Interviewer: The target is a bacterial UPF0175 family protein: MSTSALRVDLPLGLSEDEAKLLLAVKLYEVGKVSLGQAAKIAGFSKRTFMEILGRYKVPIFAYSPEELRQELGL

The starting antibody Fv is: VH: QVQLQQSGPRLVRPSQTLSLTCAISGDSVSRIFGLWNWIRQSPSRGLEWLGYTHYYEKWNNDYAVSVKSRITVNPDTSRNQFTLQLNSVTPEDTALYYCARSEIRIYFAYWGQGTLVTVSS VL: QSALTQPASVSGSPGQSITISCTGTSSNVGYYDNVSWYQQHPDKAPKVLLYYVSNRPSGVSSRFSGSKSGNTASLTISGLQAEDQADYHCSSLSNPTTVVFGGGTKLTVL

Co-folded model of the target and the binder:
Amino acid sequence: MSTSALRVDLPLGLSEDEAKLLLAVKLYEVGKVSLGQAAKIAGFSKRTFMEILGRYKVPIFAYSPEELRQELGL
Amino acid sequence: QVQLQQSGPRLVRPSQTLSLTCAISGDSVSRIFGLWNWIRQSPSRGLEWLGYTHYYEKWNNDYAVSVKSRITVNPDTSRNQFTLQLNSVTPEDTALYYCARSEIRIYFAYWGQGTLVTVSS
Amino acid sequence: QSALTQPASVSGSPGQSITISCTGTSSNVGYYDNVSWYQQHPDKAPKVLLYYVSNRPSGVSSRFSGSKSGNTASLTISGLQAEDQADYHCSSLSNPTTVVFGGGTKLTVL
């Protein structure tokens, strides 16, 4: 299975990190990617991405406690 | 280049409200994911994070437990600034107050120049 | 009292290496990888040296390095120089929104 790269011109004042995070968060919110896929898009570990979701008050209701344990490797 | 310029009174009487302003240039207070913080420093307690405001879908705040009942941090999009309001001050609130912008990776990359506020009769 | 414990002072001679510790708990330094270090010269705002334990922002000398083991993070300054004389502060998350600081360390270059 291959991945694809996305190339976009960003306006002045929007960093690559901000753009990747916004994309990852939005894809996760609408159910297009898993937690692990979103974290990879944003450039963070799963644990750090969950921390970020909590900070910005992004709901994580989309998966069960069992699914969450699997994503964290617990 | 992001720059933070502070203003506000340097002397406040006990029981009054401390109000400080941080003006932003080179960035927007409504920048998505940006965290706009207040941090204070005193000889006895060192650096102490007080709280922030940020915009993501709506304006949100989070505050340190030690001041949560007395603090408000508000954005002002029309003037591109944010404010600290700390109610019912005591001499223990005497400190050097900084505003700061956090990065997504959660460190304070940009700081204001600092405002020494004395709380005294 | 500060949430994180740092030595009040450390000293070293030019050219030597020194290490400053920052000890927290399993709920902050021991749990979060988001540990940062700041340098503060007299009458100046703090300047970030390291984030996420060991990452250096652009423009920060490679003489500054960081590590973490258990509940203790460490800042190491190699090749000590006179301009390194300053206060050094550590910070960690204590939950997703709250940042806690150490009490600060005064570094004297002899």

Designer: Every structure and binding effect discussed here is a computed prediction, not a measurement.

Interviewer: Numbering sequentially along the heavy (H:) and light (L:) chains, what do H:F33Y and H:N60V do?

Designer: The predicted effect is strongly negative. H:Phe33 rests against target Leu21, Leu22 and Tyr56, with a backbone hydrogen bond to that tyrosine, while H:Asn60 meets target Lys57. An added hydroxyl may suit the leucines poorly, but the variant has no reliable pose, and either mutation could be responsible.

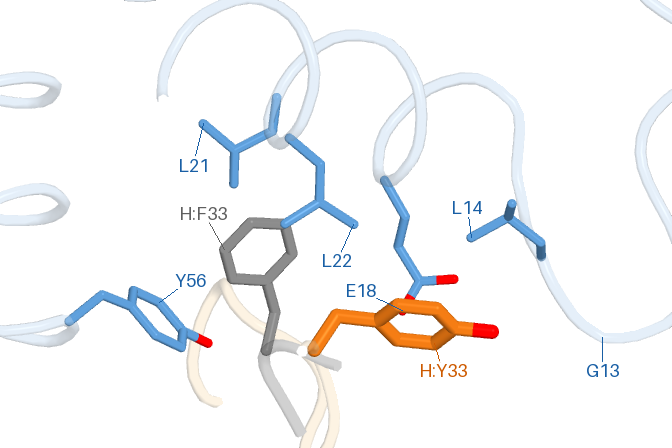
H:F33Y near target Leu21, Leu22 and Tyr56, with the old side chain gray, the new one orange and target residues blue. Only one of the repeated predictions is pictured each time, with dashes for its possible hydrogen bonds; a bond that most other predictions lack is treated as absent in the text.

Interviewer: What about H:I32A with H:R105E?

Designer: That variant ranks far lower. In the reference, still the starting design, H:Ile32 touches target Leu22, and H:Arg105 forms a salt bridge with target Asp17 while leaning on Phe44. The new contacts are uncertain, but alanine offers less nonpolar surface and glutamate could repel the aspartate.

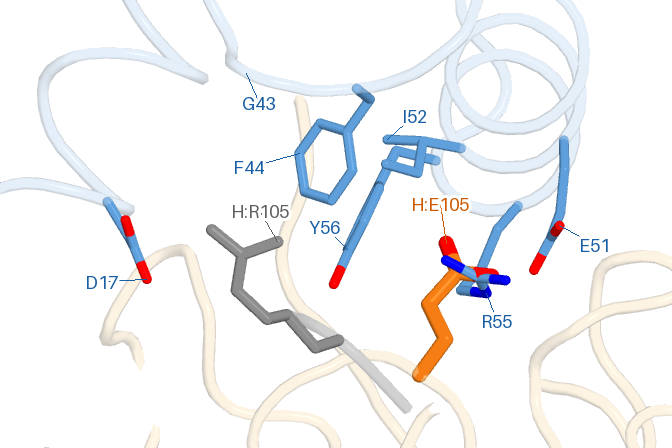
H:R105E laid onto the reference pose, near target Asp17 and Phe44.

Interviewer: And H:F33L with H:R101Y?

Designer: Predicted affinity decreases. Leucine keeps H:33 hydrophobic but lacks the ring's broad face, and H:Arg101 only grazes target Glu18 beforehand. With no dependable placement for the variant, I cannot separate the lost ring from the lost charge.

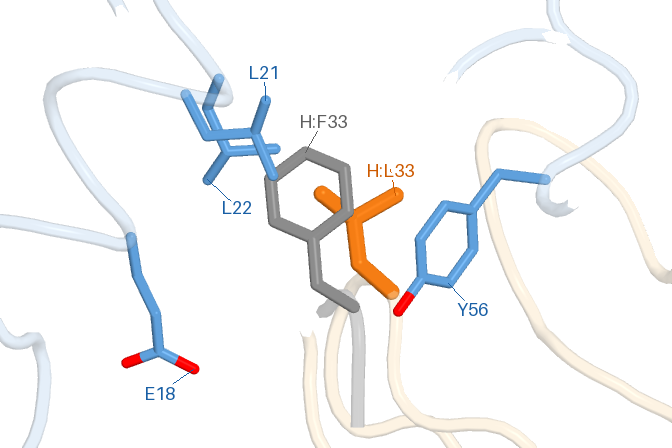
H:F33L beside target Glu18, Leu21, Leu22 and Tyr56.

Interviewer: How do H:Y56W and L:L93K fare?

Designer: They are expected to hurt considerably. H:Tyr56 lies against the target's Tyr56 and Val58, and L:Leu93 against target Glu51. Lysine could in principle pair with that glutamate, but no trustworthy pose supports this. Tryptophan may also be too bulky for its site.

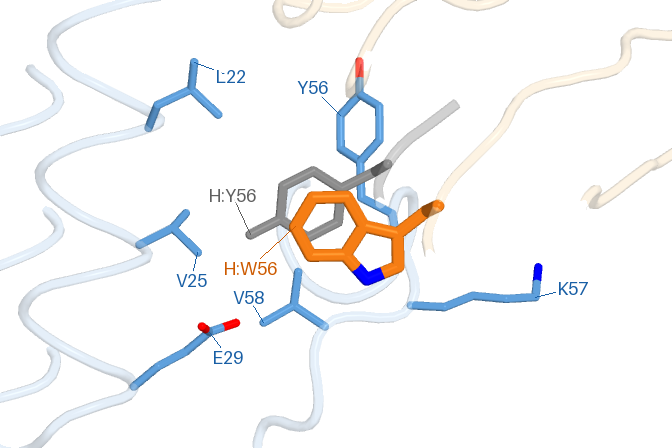
H:Y56W near target Val25, Tyr56 and Val58.

Interviewer: What happens with H:L35I and L:P96L?

Designer: The pair is predicted to weaken binding greatly. H:Leu35 contacts target Arg55 and Tyr56, while L:Pro96 sits against target Glu51 and hydrogen-bonds through its backbone to Arg55. The variant's geometry is unresolved. Replacing proline might loosen CDR-L3, and isoleucine's earlier branch might fit poorly in CDR-H1.

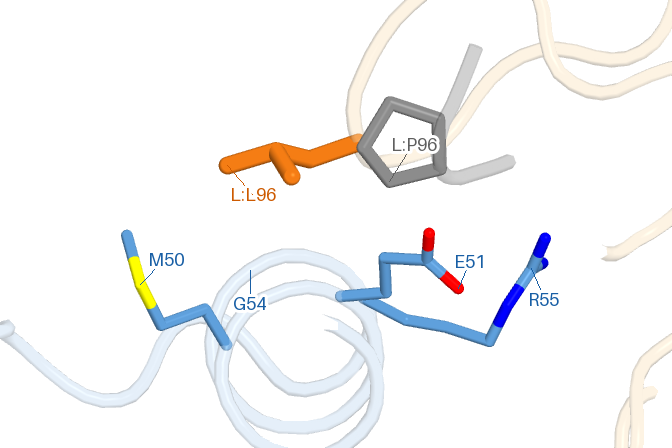
L:P96L beside target Glu51, Gly54 and Arg55.

Interviewer: And H:R31W together with H:I106N?

Designer: This ranks lower. Tryptophan cannot reproduce the salt bridge between H:Arg31 and target Glu18, and asparagine puts a polar group where H:Ile106 leans on target Arg55. Either loss could matter, though where the new side chains settle is unclear.

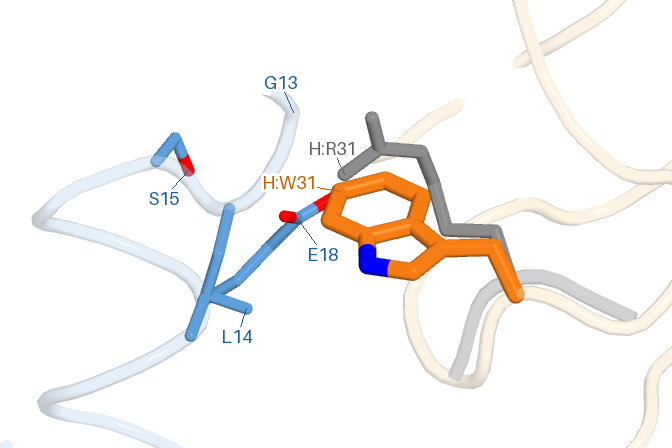
H:R31W laid onto the reference pose, near target Gly13 and Glu18.

Interviewer: What do H:I104Y and L:P96D give?

Designer: Their predicted effect is negative. H:Ile104, in CDR-H3, nestles among target Asp17, Glu18, Leu21 and Phe44, where tyrosine may be crowded. Aspartate at L:96 would bring negative charge toward target Glu51. Both explanations are inferences from the reference, since the variant cannot be placed reliably.

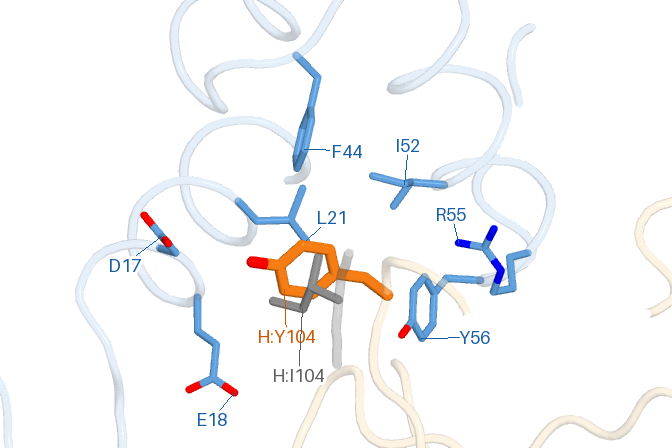
H:I104Y among target Asp17, Glu18, Leu21 and Phe44.

Interviewer: How about H:F33N with L:Y31D?

Designer: Predicted affinity decreases sharply. Two aromatic rings disappear: H:Phe33 from the target's leucine patch, and L:Tyr31 from target Arg47, to which it also makes a backbone hydrogen bond. Aspartate might attract that arginine, but no convincing pose emerges. Small polar groups probably replace this packing poorly.

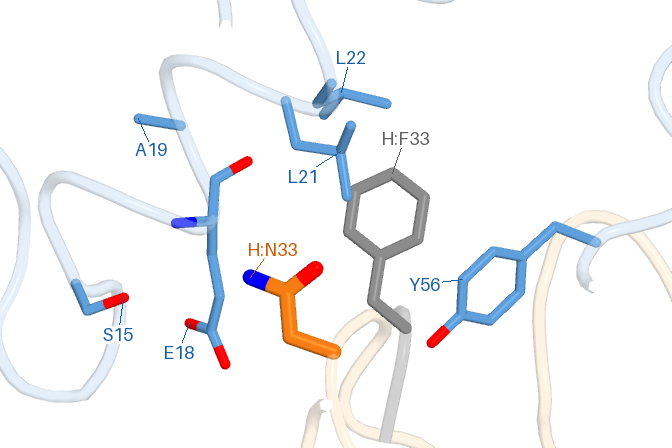
H:F33N laid onto the reference pose, near target Leu21, Leu22 and Tyr56.

Interviewer: What about H:I106P with L:Y52E?

Designer: They are predicted to strengthen binding, and this variant becomes the reference. H:Pro106 keeps the contact isoleucine has with target Arg55. L:Tyr52 skims target Phe44 and Thr48, whereas glutamate skims only Phe44. Elsewhere, H:Glu57 gains a salt bridge to target Lys26. Proline may steady CDR-H3, and the new bridge may contribute, but neither mutation can take the credit alone.

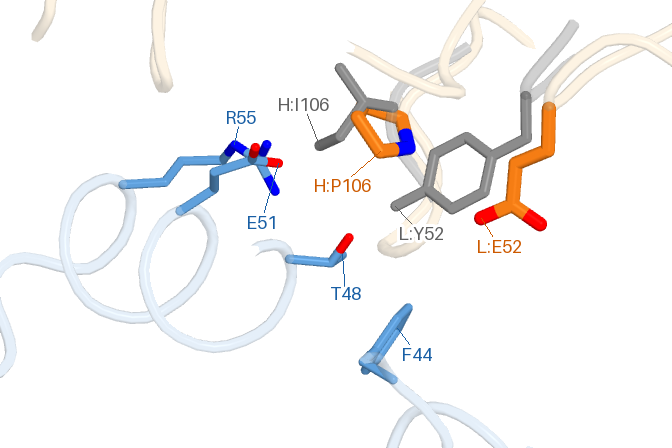
H:I106P and L:Y52E with target Phe44, Thr48, Glu51 and Arg55.

Interviewer: From there, what do H:R31H and L:Y32N do?

Designer: The variant ranks far below the new reference. There, H:Arg31 lies along target Glu18, forms a salt bridge with it and hydrogen-bonds to the backbone of target Gly13, while L:Tyr32 rests on target Glu51. The new arrangement is uncertain, but histidine is shorter and mostly neutral, and asparagine covers less surface than tyrosine.

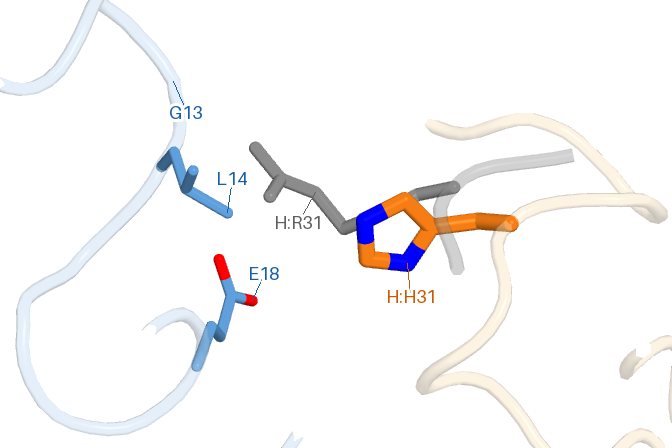
H:R31H near target Gly13, Leu14 and Glu18.

Interviewer: And H:H54Y with H:Y56W?

Designer: These are expected to hurt badly. H:His54 touches target Tyr56, and H:Tyr56 spans target Val25, Tyr56 and Val58. Enlarging both rings could overcrowd CDR-H2, although there is no firm pose to show it. Both variants with tryptophan at H:56 rank far lower, but each carries a second mutation.

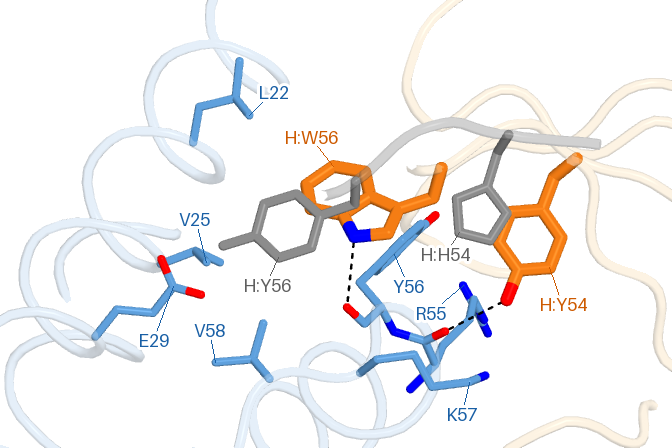
H:H54Y and H:Y56W near target Val25, Tyr56 and Val58.

Interviewer: How do H:E103G and L:N95S fare?

Designer: Predicted affinity increases greatly, so both are carried into the reference. H:Glu103 has no stable target contact, and glycine only brushes target Arg55 and Tyr56. Neither residue at L:95 engages the target consistently. The gains appear elsewhere: H:Ile32 meets target Glu18, H:Ile104 regains target Phe44, and L:Asn34 hydrogen-bonds to target Glu51. Removing a charged side chain may let CDR-H3 settle better, though the serine's share is unknown.

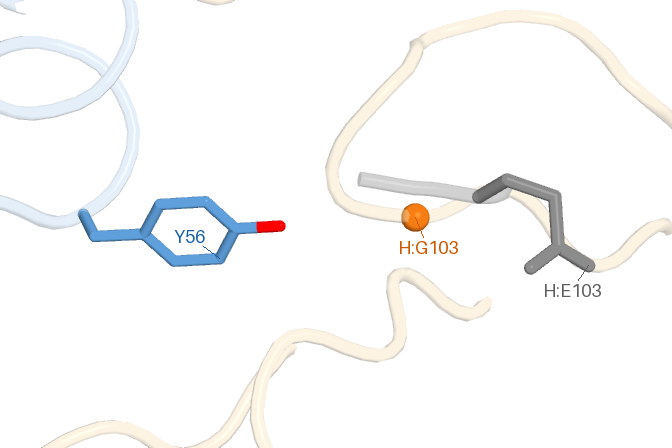
H:E103G beside target Tyr56.

Interviewer: What happens with H:F33I and H:H54T?

Designer: The predicted effect is heavily negative. H:Phe33 now contacts target Glu18, Leu21, Leu22 and Tyr56, and H:His54 touches the same tyrosine. Smaller, branched side chains may fail to cover that surface, but their contacts cannot be assigned with confidence.

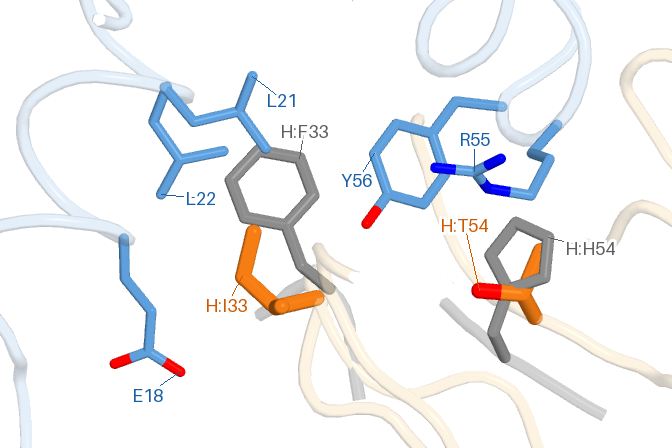
H:F33I and H:H54T near target Leu21, Leu22 and Tyr56.

Interviewer: And H:F33I paired with H:H54M?

Designer: That ranks far lower too, this time with an interpretable pose. H:Ile33 keeps target Glu18 and the backbone hydrogen bond to Tyr56, but loses the packing against Leu21, Leu22 and Tyr56. H:Met54 reaches target Tyr56 and Lys57, and H:Tyr52 gains a hydrogen bond to the backbone of target Arg55. Meanwhile, H:Ile32 leaves target Glu18, H:Tyr56 leaves target Tyr56, and L:Asn34 loses its bond to target Glu51. The additions apparently do not make up for these losses.

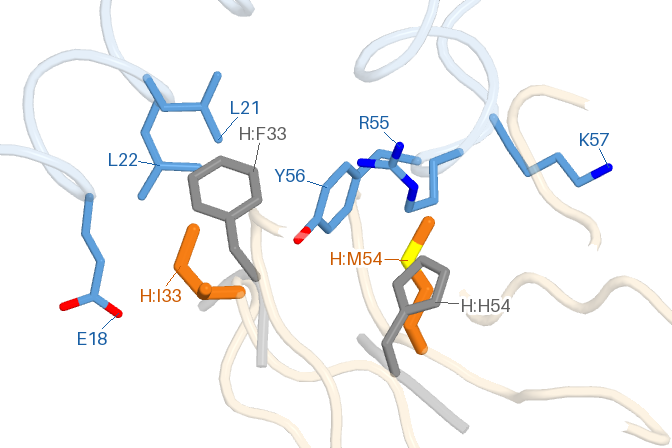
H:F33I and H:H54M near target Glu18, Leu21, Leu22, Tyr56 and Lys57.

Interviewer: What about H:Y56I with H:I104K?

Designer: They are predicted to weaken binding substantially. Isoleucine removes the ring facing target Val25, Tyr56 and Val58. H:Ile104 fits among target Asp17, Glu18, Leu21 and Phe44, with a backbone hydrogen bond to Arg55. Lysine might suit the two acids, yet its charge could be costly beside leucine and phenylalanine. Without a reliable pose, that remains conjecture.

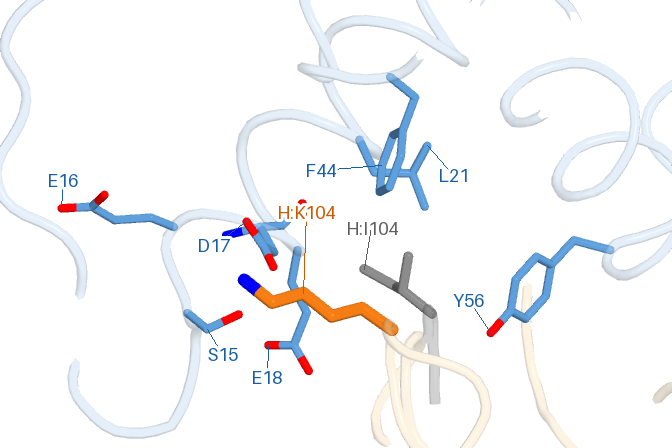
H:I104K laid onto the reference pose, among target Asp17, Glu18, Leu21 and Phe44.

Interviewer: Which design ranks highest overall?

Designer: The one carrying H:E103G, H:I106P, L:Y52E and L:N95S. It ranks far higher than the start, with a moderately confident predicted interface.

Its sequence is: VH: QVQLQQSGPRLVRPSQTLSLTCAISGDSVSRIFGLWNWIRQSPSRGLEWLGYTHYYEKWNNDYAVSVKSRITVNPDTSRNQFTLQLNSVTPEDTALYYCARSGIRPYFAYWGQGTLVTVSS VL: QSALTQPASVSGSPGQSITISCTGTSSNVGYYDNVSWYQQHPDKAPKVLLYEVSNRPSGVSSRFSGSKSGNTASLTISGLQAEDQADYHCSSLSSPTTVVFGGGTKLTVL

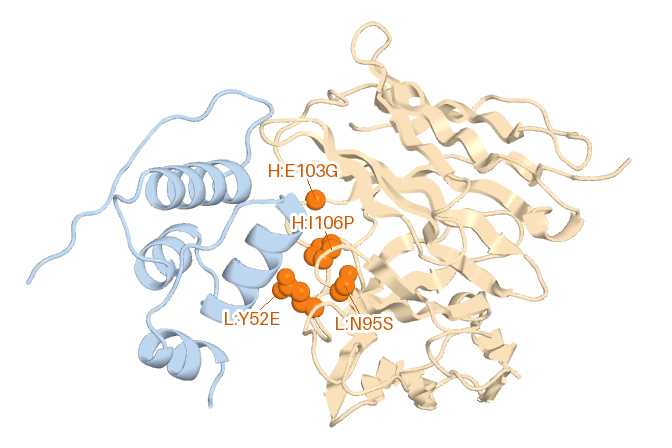
The whole final complex, with the target pale blue, the binder pale orange and side chains that differ from the start as orange spheres.

Interviewer: What does this target want from a binder?

Designer: The predictions favor a core of rings around target Tyr56: phenylalanine at H:33, also covering Leu21 and Leu22, histidine at H:54, and tyrosine at H:56, reaching Val25 and Val58. Nonpolar H:Leu35 and H:Ile104 complete that packing. Around it, complementary charges pair H:Arg31 with target Glu18, H:Glu57 with target Lys26, and H:Asp62 with target Lys57. The light chain offers L:Tyr31 to target Arg47, and L:Tyr32, L:Leu93, L:Pro96 and the hydrogen-bonding L:Asn34 to target Glu51.

Both predicted gains leave these residues intact, combining glycine or proline in CDR-H3 with a light-chain mutation that has little or no target contact. The predictions disfavor variants that resize the core rings, remove the H:Arg31 charge, replace L:Pro96 or put a bulky or charged group at H:104. Because the mutations all come in pairs, these preferences are inferred patterns rather than isolated effects.